Designing a nanobody against an actinomycete acyl-CoA thioesterase

The site on this acyl-CoA thioesterase from Actinomycetes poses a problem of mixed chemistry. Tryptophans and aliphatic side chains that invite burial lie among arginines and glutamates, which give up water only at a cost. A binder has to cover the first group while satisfying the second.

Target sequence: MAFEAQIPMRWGDMDTYGHINNAVFVTYLEQARVAAFASRPTDQTGNRMLSSGIVVVEHTIRYRRQVPFSSTPLRAVLWIGEVKSASYTTHYELWNDSAQPPELAATASTILAPINFETGRPRRLTPEEREYLLSFTAPEGSD

Starting nanobody: EVQLVESGGGVVQPGGSLRLSCVASRIDFDEEYFAWYRQTPGNQRDWLATISPFGVKDYADSVKGRFTVSRDNAKNTVYLQMNSLRPEDTALYYCRDMLEDYWGQGTLVTVSS

The predicted pose of the binder on its target:
Amino acid sequence: MAFEAQIPMRWGDMDTYGHINNAVFVTYLEQARVAAFASRPTDQTGNRMLSSGIVVVEHTIRYRRQVPFSSTPLRAVLWIGEVKSASYTTHYELWNDSAQPPELAATASTILAPINFETGRPRRLTPEEREYLLSFTAPEGSD
Amino acid sequence: EVQLVESGGGVVQPGGSLRLSCVASRIDFDEEYFAWYRQTPGNQRDWLATISPFGVKDYADSVKGRFTVSRDNAKNTVYLQMNSLRPEDTALYYCRDMLEDYWGQGTLVTVSS
């Protein structure tokens, strides 16, 4: 099931023309991931899955419409796409719900990789982590 | 060049169902998001539903729970499934490419007993 979050805009996120700065969208993607994975289960050692050493490998962001500042949060829709042995891809749609009808502000993807926090070396996803990530399916799933 | 062609309109009794189709051509369909609108004589086009490239759906309150938007990217087609139709749903129905702002020519739906 795709995850949905409300991402508040901050007044300081605006550029001089009153639109959300393009670079700030990276922080919105992070907020969406934090919200989506807030309830992640613990592993067999009692640690929350995906909590120790996750690094961003790549962001791809396509900006579809400028977003003026609004007290209405952006609506982030997030799901997991490809899950490899040592990386996974998070996909997003960011919606401007202050527009009528709502406008698609951006689409994005993030490649993430687990590391061993102590050594900084790459590690594989556990079977439990893979199963958890695969629970975040695309909105329609049938395309 | 870009063309949106709606079909599936017709006459139906109240409480009936119809499925509208919108076939898009000469467009990067997988990257576009689409909406359905309707228009009665003398009025502006009313937004009904939107579907994103990845299938996120939004509905106007007037049709939520009765209408379902969907897409088949393999067929470059957007659908509107209309259930529990009412006389006030009688209108010309349009599909729209929201990024490039193209409109189809519309398909007529008449709900009458």

Numbering is sequential along each chain, with no antibody scheme applied. All structures and changes in binding here come from computation, not experiment.

At the outset, the nanobody's CDR2 lies across target V77, W79, E93 and W95, while CDR1 and CDR3 meet target R62, R64 and R65. Each variant is built on, and compared with, the best design so far, the incumbent.

1. D58L, in CDR2, is predicted to be tolerated, with no real gain, and the starting design remains the incumbent. The aspartate forms a salt bridge with target R75, whereas leucine rests against target W95 and P102. The new nonpolar contact may roughly repay the lost ion pair.

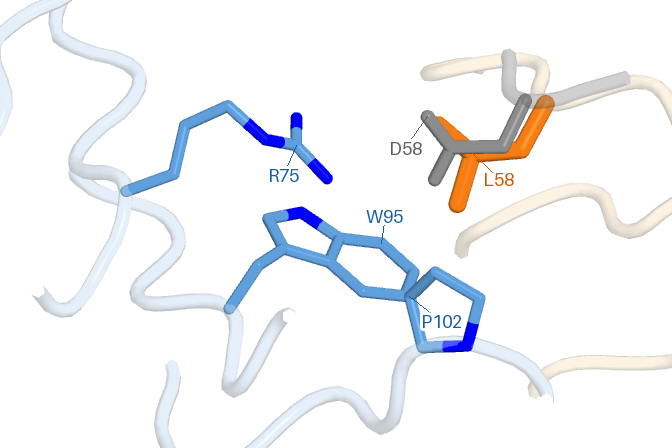
D58L beside target R75, W95 and P102, with the old side chain gray, the new one orange and target residues blue. In every panel, a dashed line is a polar contact in that particular model; the description keeps to bonds found in a majority of the models.

2. G55N/D58N, both in CDR2, is predicted to bind more tightly and becomes the incumbent. Glycine 55 only grazes target P139 and E140, while asparagine lies against E140 and G141. At 58, the salt bridge to target R75 becomes a neutral hydrogen bond, and contact with P102 appears. This comparison cannot divide the credit between the replacements.

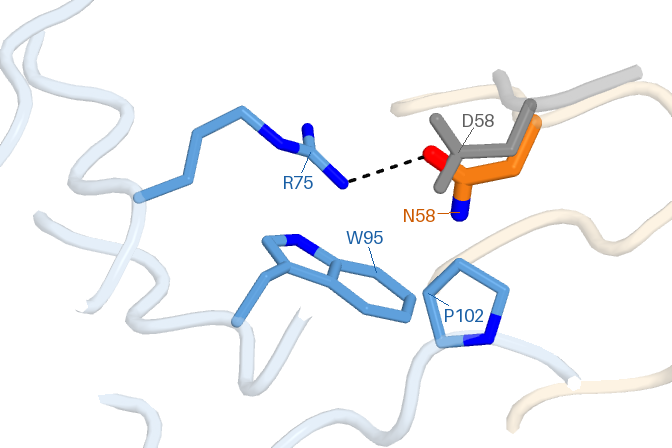
D58N with target R75, W95 and P102.

3. E31G/L99F, spanning CDR1 and CDR3, is computed to be unfavorable and is dropped. Glycine keeps the backbone hydrogen bond from position 31 to target R64 but loses the salt bridge. Phenylalanine leans on R64 as leucine does. Losing the charge partner is a plausible cause, although the aromatic ring may contribute.

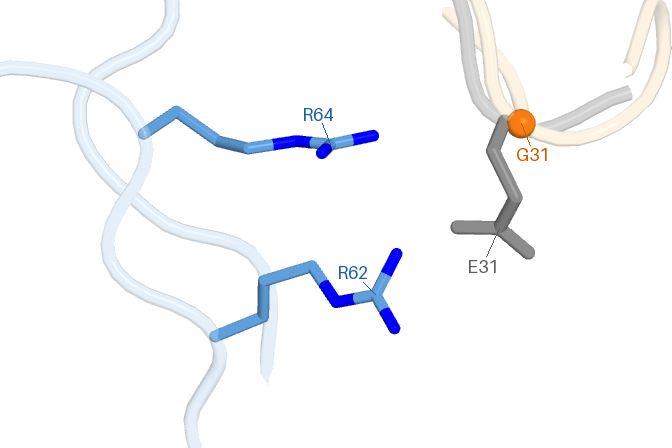
E31G with target R62 and R64.

4. N58H is predicted to impair binding severely, so asparagine stays. It hydrogen-bonds to target R75 and touches P102, whereas the histidine variant has no reliable docked structure. A rigid ring may fit poorly where leucine is accepted, but no contacts are available to check this.

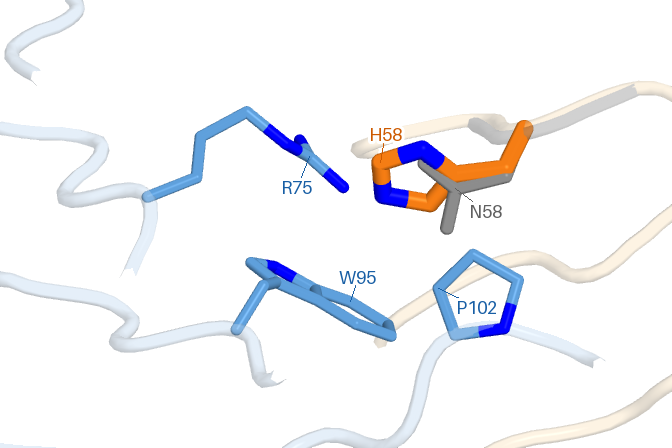
N58H laid onto the earlier design's pose, with target R75, W95 and P102.

5. L99E, in CDR3, is predicted to be advantageous and is carried forward. Leucine offers target R64 only nonpolar contact. Glutamate preserves the packing and adds a salt bridge, so it appears to suit both the hydrocarbon stem and the polar tip of the arginine.

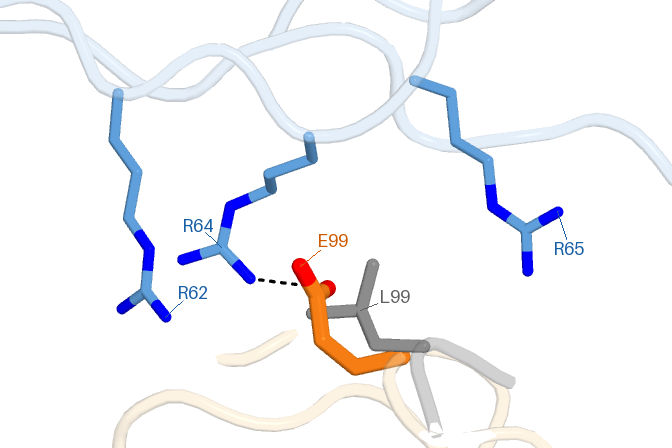
L99E with target R62, R64 and R65.

6. E99Q is expected to be a stronger binder still and takes over as incumbent. The salt bridge goes, but glutamine stays packed against target R64 and hydrogen-bonds to both its side chain and its backbone, while the main chain at 99 bonds to target R65. An amide can donate as well as accept hydrogen bonds, which may matter more here than charge.

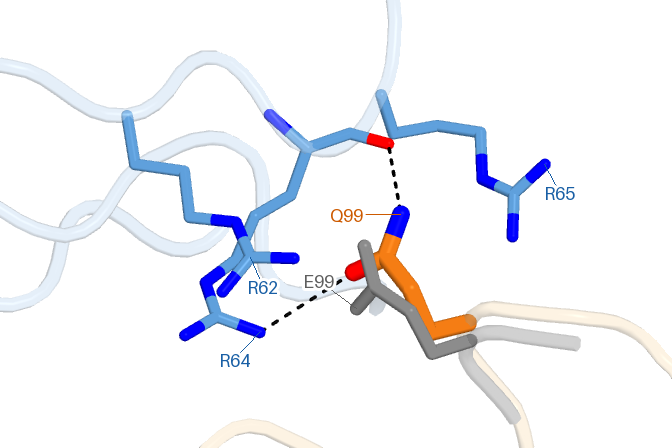
E99Q with target R62, R64 and R65.

7. K57V, in CDR2, is computed to be neutral and is not adopted. Lysine merely brushes the target's tail at G141, S142 and D143, and valine makes no persistent contact. Neither seems to contribute much.

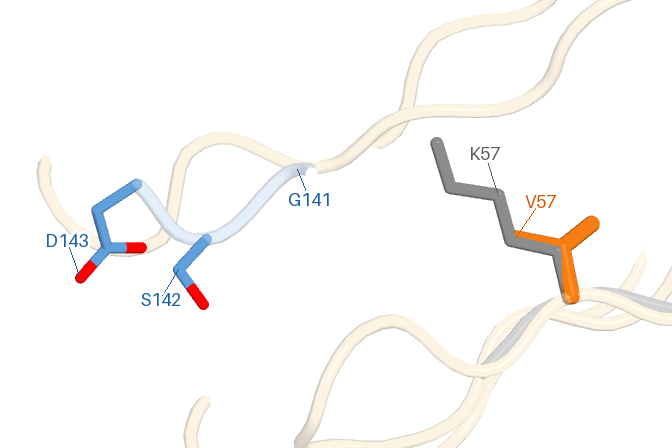
K57V with target G141, S142 and D143.

8. T50L/Q99D is predicted to bind more weakly, and the incumbent stands. In CDR2, threonine 50 lies against target W95, while leucine meets P102 instead. In CDR3, the shorter aspartate makes a salt bridge with target R64 but gives up glutamine's packing and its hydrogen bonds around R64 and R65. Either replacement, or both, could be responsible.

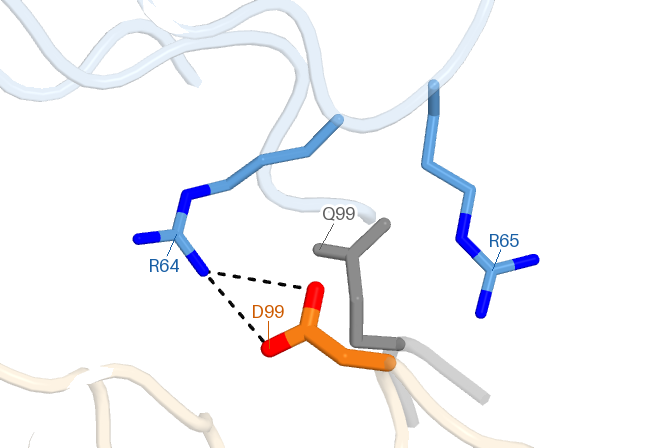
Q99D with target R64 and R65.

9. M98I, in CDR3, is predicted to be strongly damaging and is discarded. Both residues make the same backbone hydrogen bond to target R65, so the contacts do not explain the result. Isoleucine branches next to the main chain and might disturb this short loop, but that is conjecture.

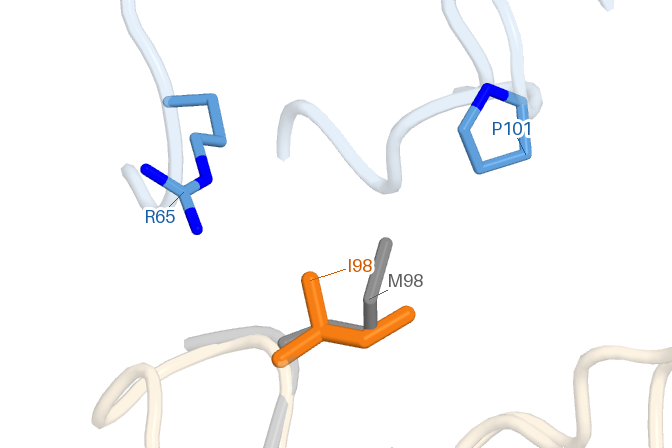
M98I with target R65 and P101.

10. The reversion N55G is computed to leave binding about level, and N55 is retained. Asparagine's packing against target G141 gives way to glancing contact with P139, E140 and G141, while nanobody S70 newly meets target S142. N55 thus looks dispensable. That points toward D58N as the source of the gain in variant 2, though the background has since changed.

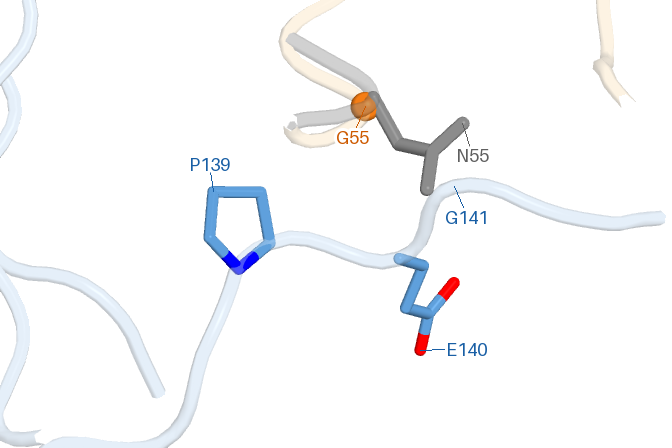
N55G with target P139, E140 and G141.

11. S52N, in CDR2, is computed to be highly unfavorable and is not kept. Serine hydrogen-bonds to target E93 while sitting against W95. With asparagine, no dependable binding pose emerges. Since it too can form hydrogen bonds, lack of room is a likely reason.

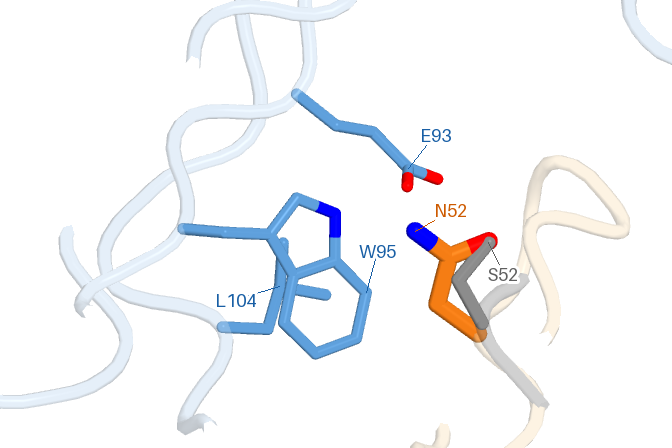
S52N laid onto the earlier design's pose, with target E93, W95 and L104.

12. Y59L, in CDR2, is predicted to be tolerated without benefit, leaving the incumbent in place. Tyrosine hydrogen-bonds to D143, the target's last residue, and leucine has no lasting contact. A bond to a presumably mobile, solvated chain end may be worth little.

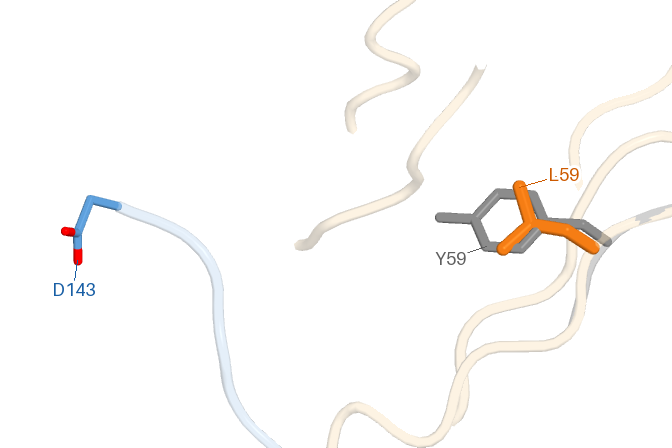
Y59L with target D143.

13. E32D, in CDR1, is expected to bind about as well as the incumbent, which is unchanged. Both acids only skim target R64, so shortening the side chain apparently removes nothing important.

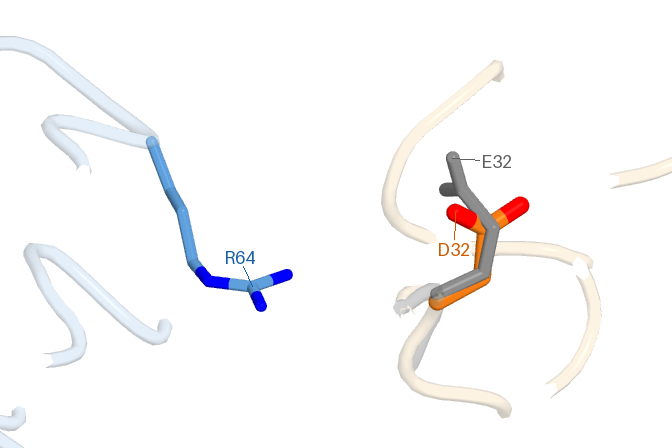
E32D with target R64.

14. F54L, in CDR2, is predicted to impair binding, and phenylalanine stays. Both residues lie against target W79 and E93 and keep a backbone hydrogen bond to E93. The unchanged partners do not account for the loss, though a broad, flat ring may cover the tryptophan better than leucine can.

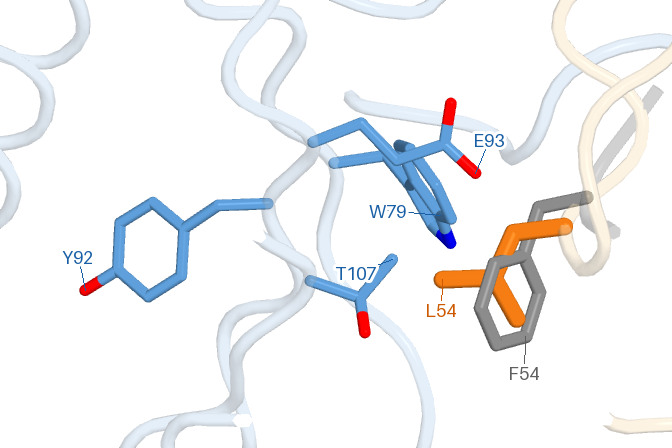
F54L with target W79, Y92, E93 and T107.

15. P53S/V56T, both in CDR2, is expected to be a weaker binder and is set aside. Serine loses the proline's contact with target L104. Threonine keeps W95 and gains a hydrogen bond to E93, but lacks valine's packing against V77, E93 and P139. The backbone bond from nanobody F54 to E93 also disappears. Trading nonpolar contact for hydroxyl groups seems a poor exchange, although neither replacement is tested alone.

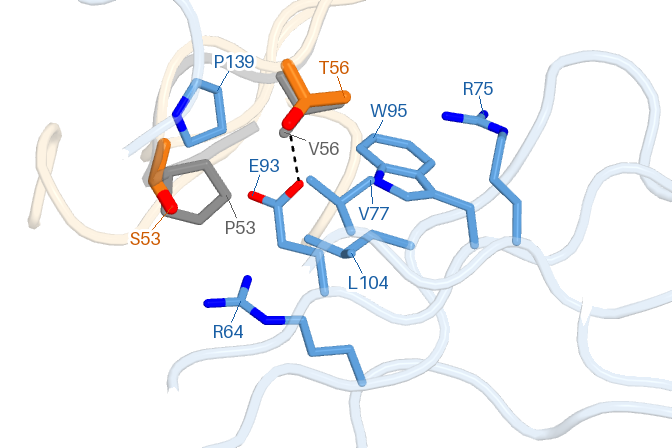
V56T and P53S with target R64, R75, V77, E93, W95, L104 and P139.

16. N58L is computed to make little difference, so N58 remains. The hydrogen bond to target R75 is exchanged for packing on W95 and P102, so the position seems to accept either kind of contact. Because leucine roughly matches aspartate in variant 1 and asparagine here, any advantage of D58N alone remains uncertain.

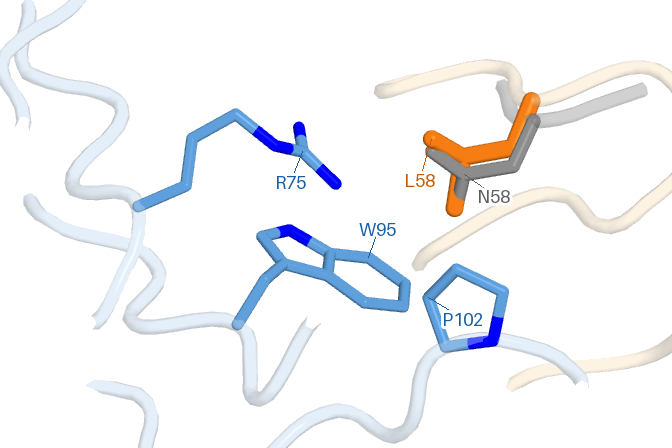
N58L with target R75, W95 and P102.

17. S52R is predicted to be severely damaging and is rejected. Arginine could in principle pair with target E93, yet no credible complex emerges to replace serine's hydrogen bond to E93 and contact with W95. As with asparagine, the simplest inference is that a larger side chain does not fit.

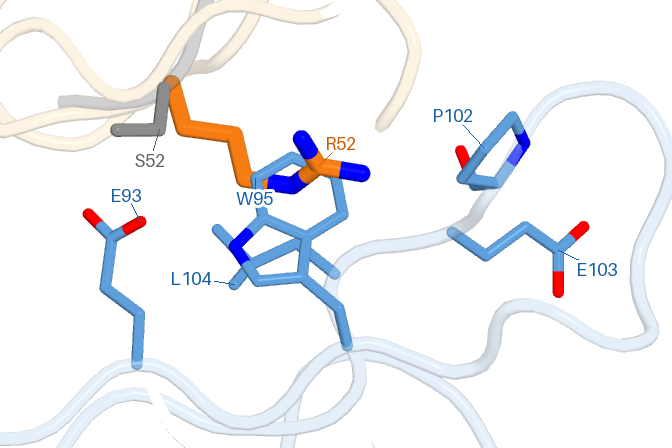
S52R laid onto the earlier design's pose, with target E93, W95, P102, E103 and L104.

The best design is variant 6, which differs from the start by G55N/D58N/L99Q. It is predicted to bind far more tightly than the starting nanobody, and its interface is modelled with confidence.

Final nanobody: EVQLVESGGGVVQPGGSLRLSCVASRIDFDEEYFAWYRQTPGNQRDWLATISPFNVKNYADSVKGRFTVSRDNAKNTVYLQMNSLRPEDTALYYCRDMQEDYWGQGTLVTVSS

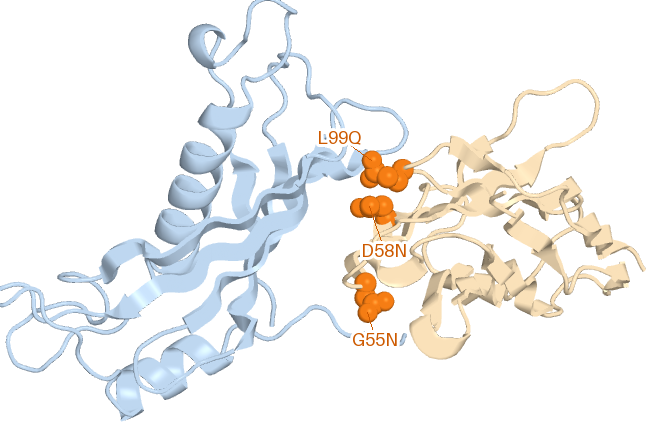
The whole final complex, with the target pale blue, the nanobody pale orange and the side chains that differ from the start as orange spheres.

For this target, the predictions favor a closely fitted CDR2 over W79, E93 and W95. That means a small serine at nanobody position 52 to bond with E93 and an aromatic ring at 54 against W79. The nonpolar P53 and V56 are best kept as a pair. Nanobody Y33, W47 and T50 complete the cover over target W95, P101, P102 and L104, though none is tested alone.

At the arginine-rich edge, the predictions favor glutamine at 99, which packs along target R64 and hydrogen-bonds to its backbone and side chain. Glutamate comes next, ahead of leucine. They also support keeping M98 and, less certainly, E31, which pairs with target R62 and R64. Position 58 accepts asparagine, aspartate or leucine, while 32, 55, 57 and 59 appear indifferent to the replacements tried.

The replacements computed to be most harmful, and so the ones to avoid, are larger residues at 52, histidine at 58 and isoleucine at 98. Charge pairing alone is a poor guide here, since both acids exchanged for their amides end up in the design predicted to bind best.